Researcher: The target is the VapC45 PIN like domain-containing protein from Microbacterium: MTDPRFFVDRSLGGKVIARLLRADGWDIVTMREFYGRAGDRMNDVPWITEQARLGHAILSCDGMILSNPLERAAISDYAARAFVLPTSQMTGPEQAARFIRHRAAIHDRATADSPAGFVVYESRLSRVLP

The starting antibody Fv, numbered sequentially along each chain, is: VH: QVQLQESGPGLVKPSETLSLTCAVSGYSISDLGYLGWIRQPPGKGLEWIGSIYYDGITSYNPSLKSRVTISVDTSKNQFSLKLSSVTAADTAVYYCAGEEPRSYYKGNWGQGTLVTVSS VL: QSVLTQPPSVSAAPGQKVTISCSGSSSNIVLSVVSWYQQLPGTAPKKLIYDKKRDPSGIPDRFSGSKSGTSATLGITGLQTGDEADYYCGTYQPFFKIVFGGGTKLEIK

Folding the sequences together gives this model.
Amino acid sequence: MTDPRFFVDRSLGGKVIARLLRADGWDIVTMREFYGRAGDRMNDVPWITEQARLGHAILSCDGMILSNPLERAAISDYAARAFVLPTSQMTGPEQAARFIRHRAAIHDRATADSPAGFVVYESRLSRVLP
Amino acid sequence: QVQLQESGPGLVKPSETLSLTCAVSGYSISDLGYLGWIRQPPGKGLEWIGSIYYDGITSYNPSLKSRVTISVDTSKNQFSLKLSSVTAADTAVYYCAGEEPRSYYKGNWGQGTLVTVSS
Amino acid sequence: QSVLTQPPSVSAAPGQKVTISCSGSSSNIVLSVVSWYQQLPGTAPKKLIYDKKRDPSGIPDRFSGSKSGTSATLGITGLQTGDEADYYCGTYQPFFKIVFGGGTKLEIK
Repeated sequence: MTDPRFFVDRSLGGKVIARLLRADGWDIVTMREFYGRAGDRMNDVPWITEQARLGHAILSCDGMILSNPLERAAISDYAARAFVLPTSQMTGPEQAARFIRHRAAIHDRATADSPAGFVVYESRLSRVLP
Repeated sequence: QVQLQESGPGLVKPSETLSLTCAVSGYSISDLGYLGWIRQPPGKGLEWIGSIYYDGITSYNPSLKSRVTISVDTSKNQFSLKLSSVTAADTAVYYCAGEEPRSYYKGNWGQGTLVTVSS
Repeated sequence: QSVLTQPPSVSAAPGQKVTISCSGSSSNIVLSVVSWYQQLPGTAPKKLIYDKKRDPSGIPDRFSGSKSGTSATLGITGLQTGDEADYYCGTYQPFFKIVFGGGTKLEIK
């Protein structure tokens, strides 16, 4: 199996989370690294679609990408694999620690070719899509 | 199963607008995740012209952007290319291409149609 | 902006293996997907590889793709005379843009 790459959307703590996940061995690309400043105003459907097409899994703390109809359709239609924190109120180190706690499960579930959305709770991943 | 076929005039005069249509069969065009045009001048390589993605988002080759329009007609299951102000440099085989969202690695191209720009 | 560089030609004998390179940058190789296209003489290009995937119903497993750093490679094993064609790499640039390499002519001797 090819190691997955994770796209870190702009809802997460940019440079800090990327540095910490890379130090833990994750293959990371951020919104700013991929799109530059133009990514700051990009609507969610276009980047979800583009990143899924590139085979990148998605890390986010914006729960709306799992609930809004258009974003859900993009995840389903392009077989995106998204891992979303349950709150936007975490610091970058807290976000990284949460993802790292679930490193093995996230990496395992990021490699499938079917669409999936997970909420990353402290003790478990909860599938909410499909 | 998705099949694409280009159509349009094979000869276009300089300064006029090149206009091509791609007919899609086997799938509804509204279900495709990528619709694009590519060209290849005789004896030369491939050049991406532009694409329409999901819900009408467009992207164009910067070198052609001022002259290119790509549009979709869902009622006819077709999409089109218009390239304005053509010159001899626009002589090429023009291909249309489409991809299904969940099978984008399979990609389908039309057979191509030669368009010659000449007086 | 982005440039993908391919050798103009490569050659090999029937039954052998050949590789075709595609050199680029971090933005168009490392962070993107590399596709490979075969164009047989007088025909439309056909997608062979998208990243490391191929359509198993239409593309033989002797075609493969790989990446290392800012370079991508198409591998073809068990070469047949029918493999003589032009081969193009293509990459996906940000905002749904596409760029193609200049093409490589494969000659079977």

Modeller: Every structure and binding effect discussed here is computed rather than measured.

Researcher: The first candidate has K to N at light position 52, in CDR-L2. Would you tag it better, worse or a tie?

Modeller: Worse, and by a wide predicted margin. Light K52 only grazes target T2, yet with asparagine the complex has no reliable modelled arrangement. So faint a contact does not explain so large a drop.

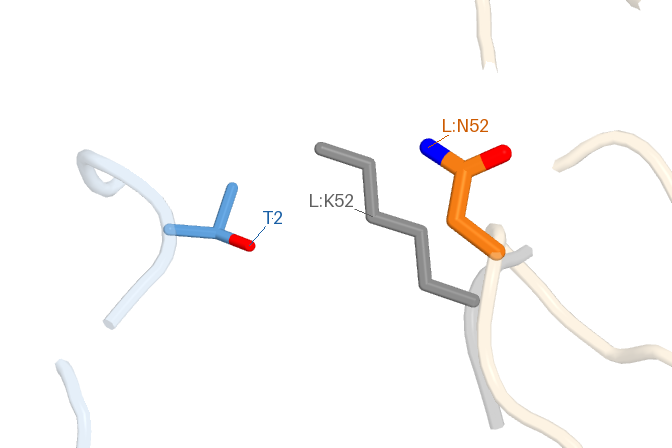
K to N at light position 52, overlaid on the parent's pose near target T2, with the old side chain gray, the new one orange and the target blue. Dashes in these pictures mark polar contacts in a single prediction; the description keeps to bonds found in a majority of the models.

Researcher: How do you rate F to Y at light position 96, in CDR-L3?

Modeller: Harmful, according to the prediction. Light F96 rests against target P46 and E50, with a backbone hydrogen bond to E50. Tyrosine keeps the E50 contacts and hydrogen bonds to target T49 and the P46 backbone, but no longer packs against P46. The new bonds may not repay the cost of burying a hydroxyl and disturbing a nonpolar fit.

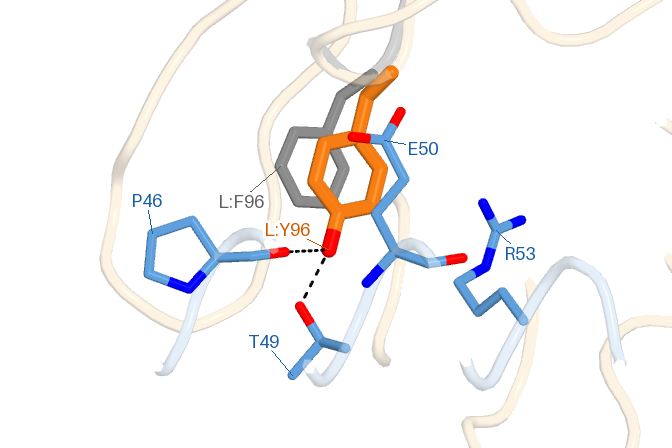
F to Y at light position 96, with target P46, T49, E50 and R53.

Researcher: I'm deciding whether to order F to I at that same light position. Does it bind better or worse than the parent?

Modeller: Much worse; predicted binding drops sharply. Phenylalanine lies against target P46 and E50, whereas the isoleucine candidate cannot be placed with confidence. I infer that hydrophobicity alone is insufficient, and that a flat ring fits where a shorter, branched side chain does not.

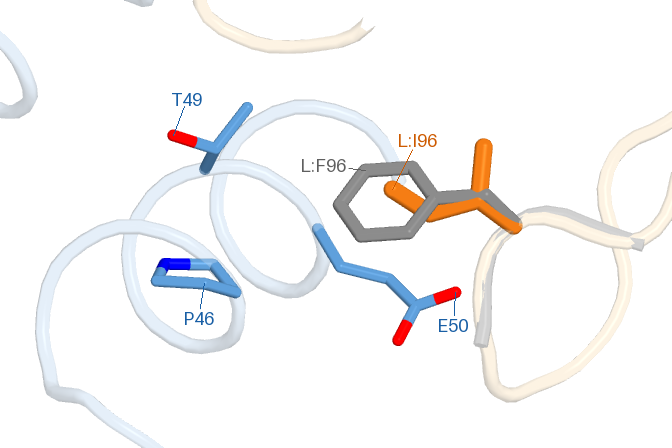
F to I at light position 96, with target P46, T49 and E50.

Researcher: Does S to I at light position 32, in CDR-L1, make the antibody stickier?

Modeller: No, it is predicted to be less sticky. Serine just brushes target L54, while isoleucine presses against target F34 and L54, and light F96 adds contact with target T49 and R53. However, light V30 loses its backbone hydrogen bond to target R5, and heavy R102 leaves target P115. The extra bulk may shift the antibody, trading away contacts elsewhere.

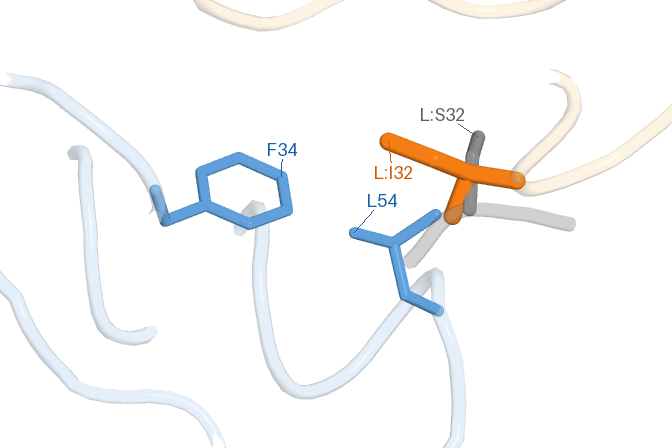
S to I at light position 32, with target F34 and L54.

Researcher: What happens to binding with K to D at light position 52?

Modeller: Modelled binding deteriorates. Lysine's slight touch on target T2 goes, and aspartate finds no lasting partner. Since asparagine also fares poorly, lysine's length or positive charge may matter, though the contacts do not establish why.

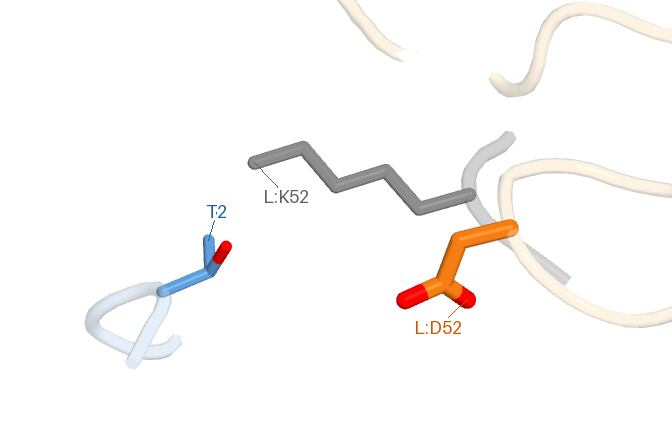
K to D at light position 52, with target T2.

Researcher: Is Y to A at heavy position 54, in CDR-H2, an upgrade or a downgrade?

Modeller: Neither; it is predicted to be a sideways move, so the starting design remains the parent. Tyrosine leans on target V45 and Y78. Alanine gives that up but makes a backbone hydrogen bond to Y78, while light F96 gains contact with target T49. The ring appears dispensable, perhaps because these gains offset its loss.

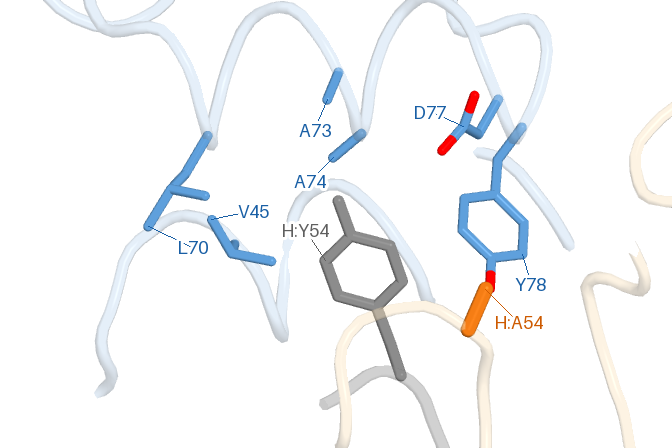
Y to A at heavy position 54, with target residues including V45, D77 and Y78.

Researcher: Which tag fits V to E at light position 33, in CDR-L1: better, worse or tie?

Modeller: Far worse, as computed. Valine sits against target L54, a natural nonpolar pairing. Glutamate only skims target L54 and H56, and heavy P101 loses its packing against target D77. The likely problem is a charge beside a hydrophobic patch, with no salt bridge to compensate.

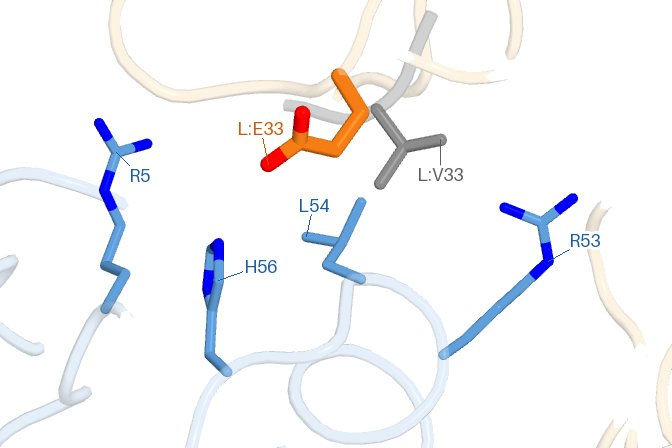
V to E at light position 33, with target R5, R53, L54 and H56.

Researcher: Rate Y to M at heavy position 34, in CDR-H1, for its effect on binding.

Modeller: Beneficial, by the prediction, and this candidate becomes the parent. Tyrosine has no stable target contact, and methionine only just reaches target R53. Elsewhere, heavy Y104 gains a hydrogen bond to the target Y78 backbone and light F96 meets target T49, although heavy Y54 leaves target V45. The benefit may be indirect, with flexible methionine letting neighbouring loops settle.

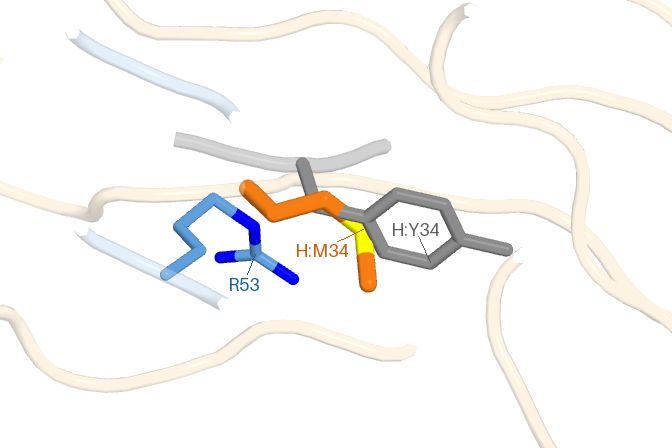
Y to M at heavy position 34, with target R53.

Researcher: Suppose I order Y to D at light position 92, in CDR-L3. Should I expect better or worse binding than this new parent's?

Modeller: Worse; binding is expected to drop. Tyrosine hydrogen bonds to target R53 and lies against target L54. Aspartate keeps the L54 contact and forms a salt bridge with R53. But heavy Y104 loses its contact with R53 and its bond to the target Y78 backbone, heavy R102 loses a hydrogen bond to target S76, and light K67 approaches the similarly charged target R5. The salt bridge apparently cannot pay for the disruption around it.

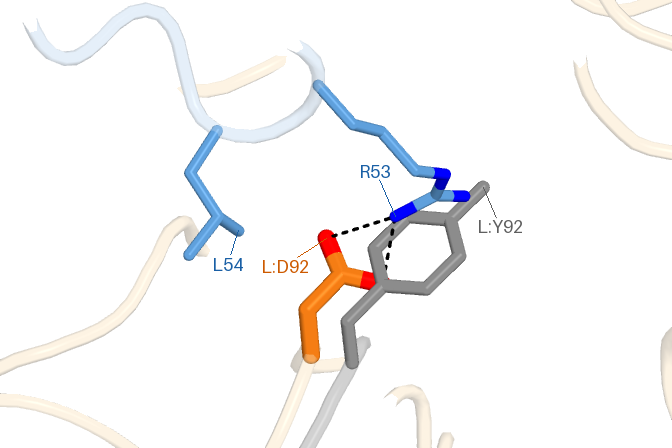
Y to D at light position 92, with target R53 and L54.

Researcher: Is the antibody stickier with F to R at light position 96?

Modeller: No, far less sticky in the prediction. The parent's phenylalanine nestles against target P46, T49 and E50; with arginine, no dependable binding geometry emerges. Although E50 offers an opposite charge, the tyrosine, isoleucine and arginine results together suggest that this site prefers a plain, nonpolar ring.

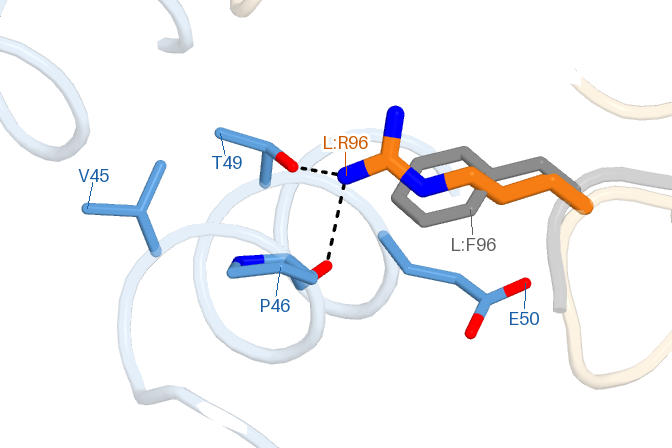
F to R at light position 96, with target V45, P46, T49 and E50.

Researcher: What happens when the antibody carries P to K at heavy position 101, in CDR-H3?

Modeller: Predicted binding improves, and the mutation joins heavy M34 in the parent. Proline hardly reaches target D77, whereas lysine lies along it and forms a salt bridge. Heavy I57 also gains contact with target T49. Reach and complementary charge plausibly outweigh two costs: heavy Y54 stops packing against target Y78, and light K67 nears target R5.

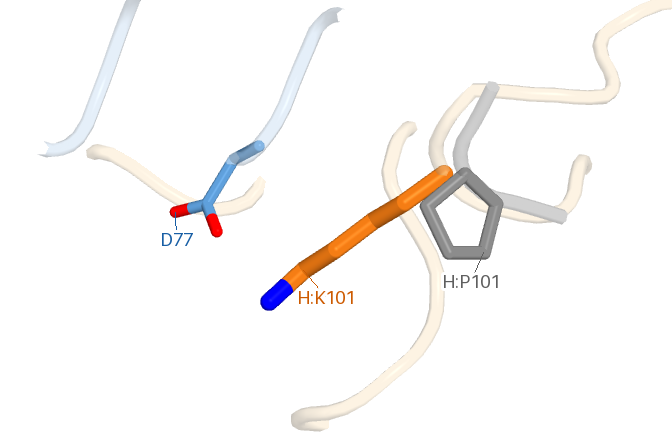
P to K at heavy position 101, with target D77.

Researcher: Upgrade or downgrade for Y to N at heavy position 54?

Modeller: A predicted upgrade, and it is carried forward too. In the parent, tyrosine rests on target D77 and makes a backbone hydrogen bond to target Y78. Asparagine keeps that bond and hydrogen bonds to D77. Meanwhile, heavy Y53 settles against Y78 and heavy I57 against target V45. Alanine's tie in an earlier parent suggests that removing the ring is tolerated; a compact amide may add a useful polar contact.

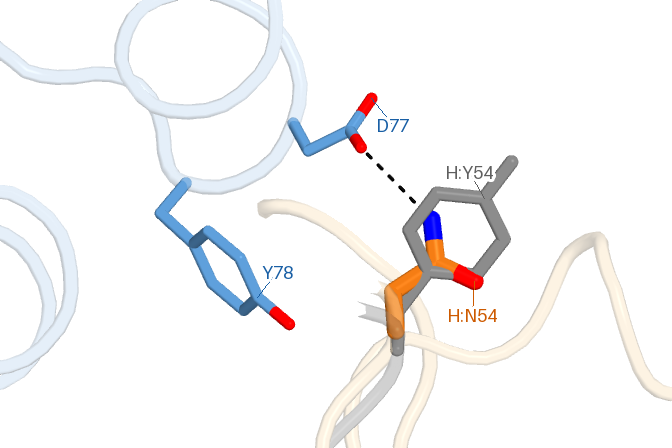
Y to N at heavy position 54, with target D77 and Y78.

Researcher: Tag I to D at heavy position 57, in CDR-H2: better, worse or tie?

Modeller: Worse, with a large computed loss. Isoleucine covers target V45, P46 and T49, while aspartate merely grazes P46. Heavy Y53 also comes away from target R53 and Y78, and heavy N54 loses its bond to target D77. New contacts from heavy M34, K101 and R102, to target R53, Y78 and the D77 backbone respectively, do not compensate. This largely nonpolar patch probably needs a hydrophobic partner.

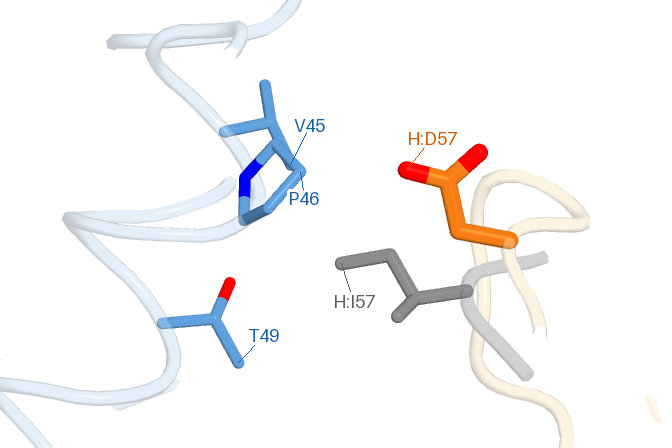
I to D at heavy position 57, with target V45, P46 and T49.

Researcher: How would you rate E to R at heavy position 99, in CDR-H3?

Modeller: Very harmful, the prediction says. Glutamate forms a salt bridge with target R53, and arginine puts a positive charge beside it instead. Light Y92 gains packing against R53, but heavy Y53 leaves target Y78, heavy I57 leaves target V45, and heavy N54 loses its bond to target D77. Turning attraction into repulsion seems to unsettle CDR-H2 as well.

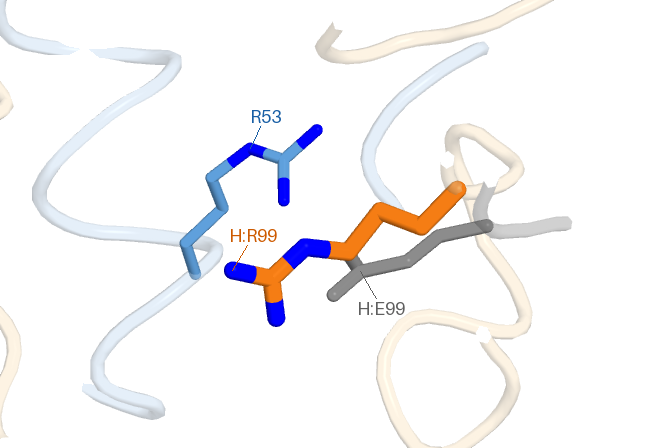
E to R at heavy position 99, with target R53.

Researcher: Which design is best overall?

Modeller: The one combining Y to M at heavy position 34, Y to N at heavy position 54 and P to K at heavy position 101, with the light chain unchanged. It is predicted to bind far better than the start, and its interface is modelled with confidence.

Its sequence is: VH: QVQLQESGPGLVKPSETLSLTCAVSGYSISDLGMLGWIRQPPGKGLEWIGSIYNDGITSYNPSLKSRVTISVDTSKNQFSLKLSSVTAADTAVYYCAGEEKRSYYKGNWGQGTLVTVSS VL: QSVLTQPPSVSAAPGQKVTISCSGSSSNIVLSVVSWYQQLPGTAPKKLIYDKKRDPSGIPDRFSGSKSGTSATLGITGLQTGDEADYYCGTYQPFFKIVFGGGTKLEIK

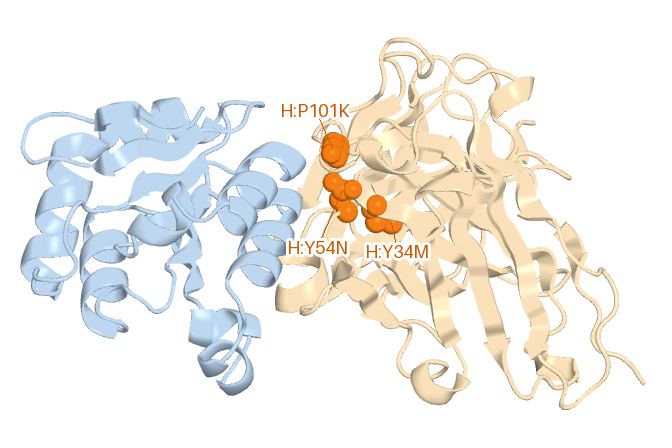
The whole final complex, with the target pale blue, the antibody pale orange and side chains that differ from the start shown as orange spheres.

Researcher: What does this target want from a binder?

Modeller: The predictions favor nonpolar packing flanked by matched charges. For packing, they prefer phenylalanine at light 96 against target P46, T49 and E50, a hydrophobic side chain at heavy 57 over target V45 and P46, and a small nonpolar one at light 33 against target L54. For polar pairing, they favor an acid at heavy 99 facing target R53, with lysine at heavy 101 and asparagine at heavy 54 engaging target D77.

They also favor methionine at heavy 34 and keeping light S32, K52 and Y92. Light L31 and F95 and heavy R102 and Y104 help carry the modelled interface, though no candidate tests them.

They disfavor acids on the nonpolar patches, a positive charge facing target R53, and bulk at light 32. An added hydrogen bond or salt bridge can still lower predicted binding when existing contacts are lost in exchange.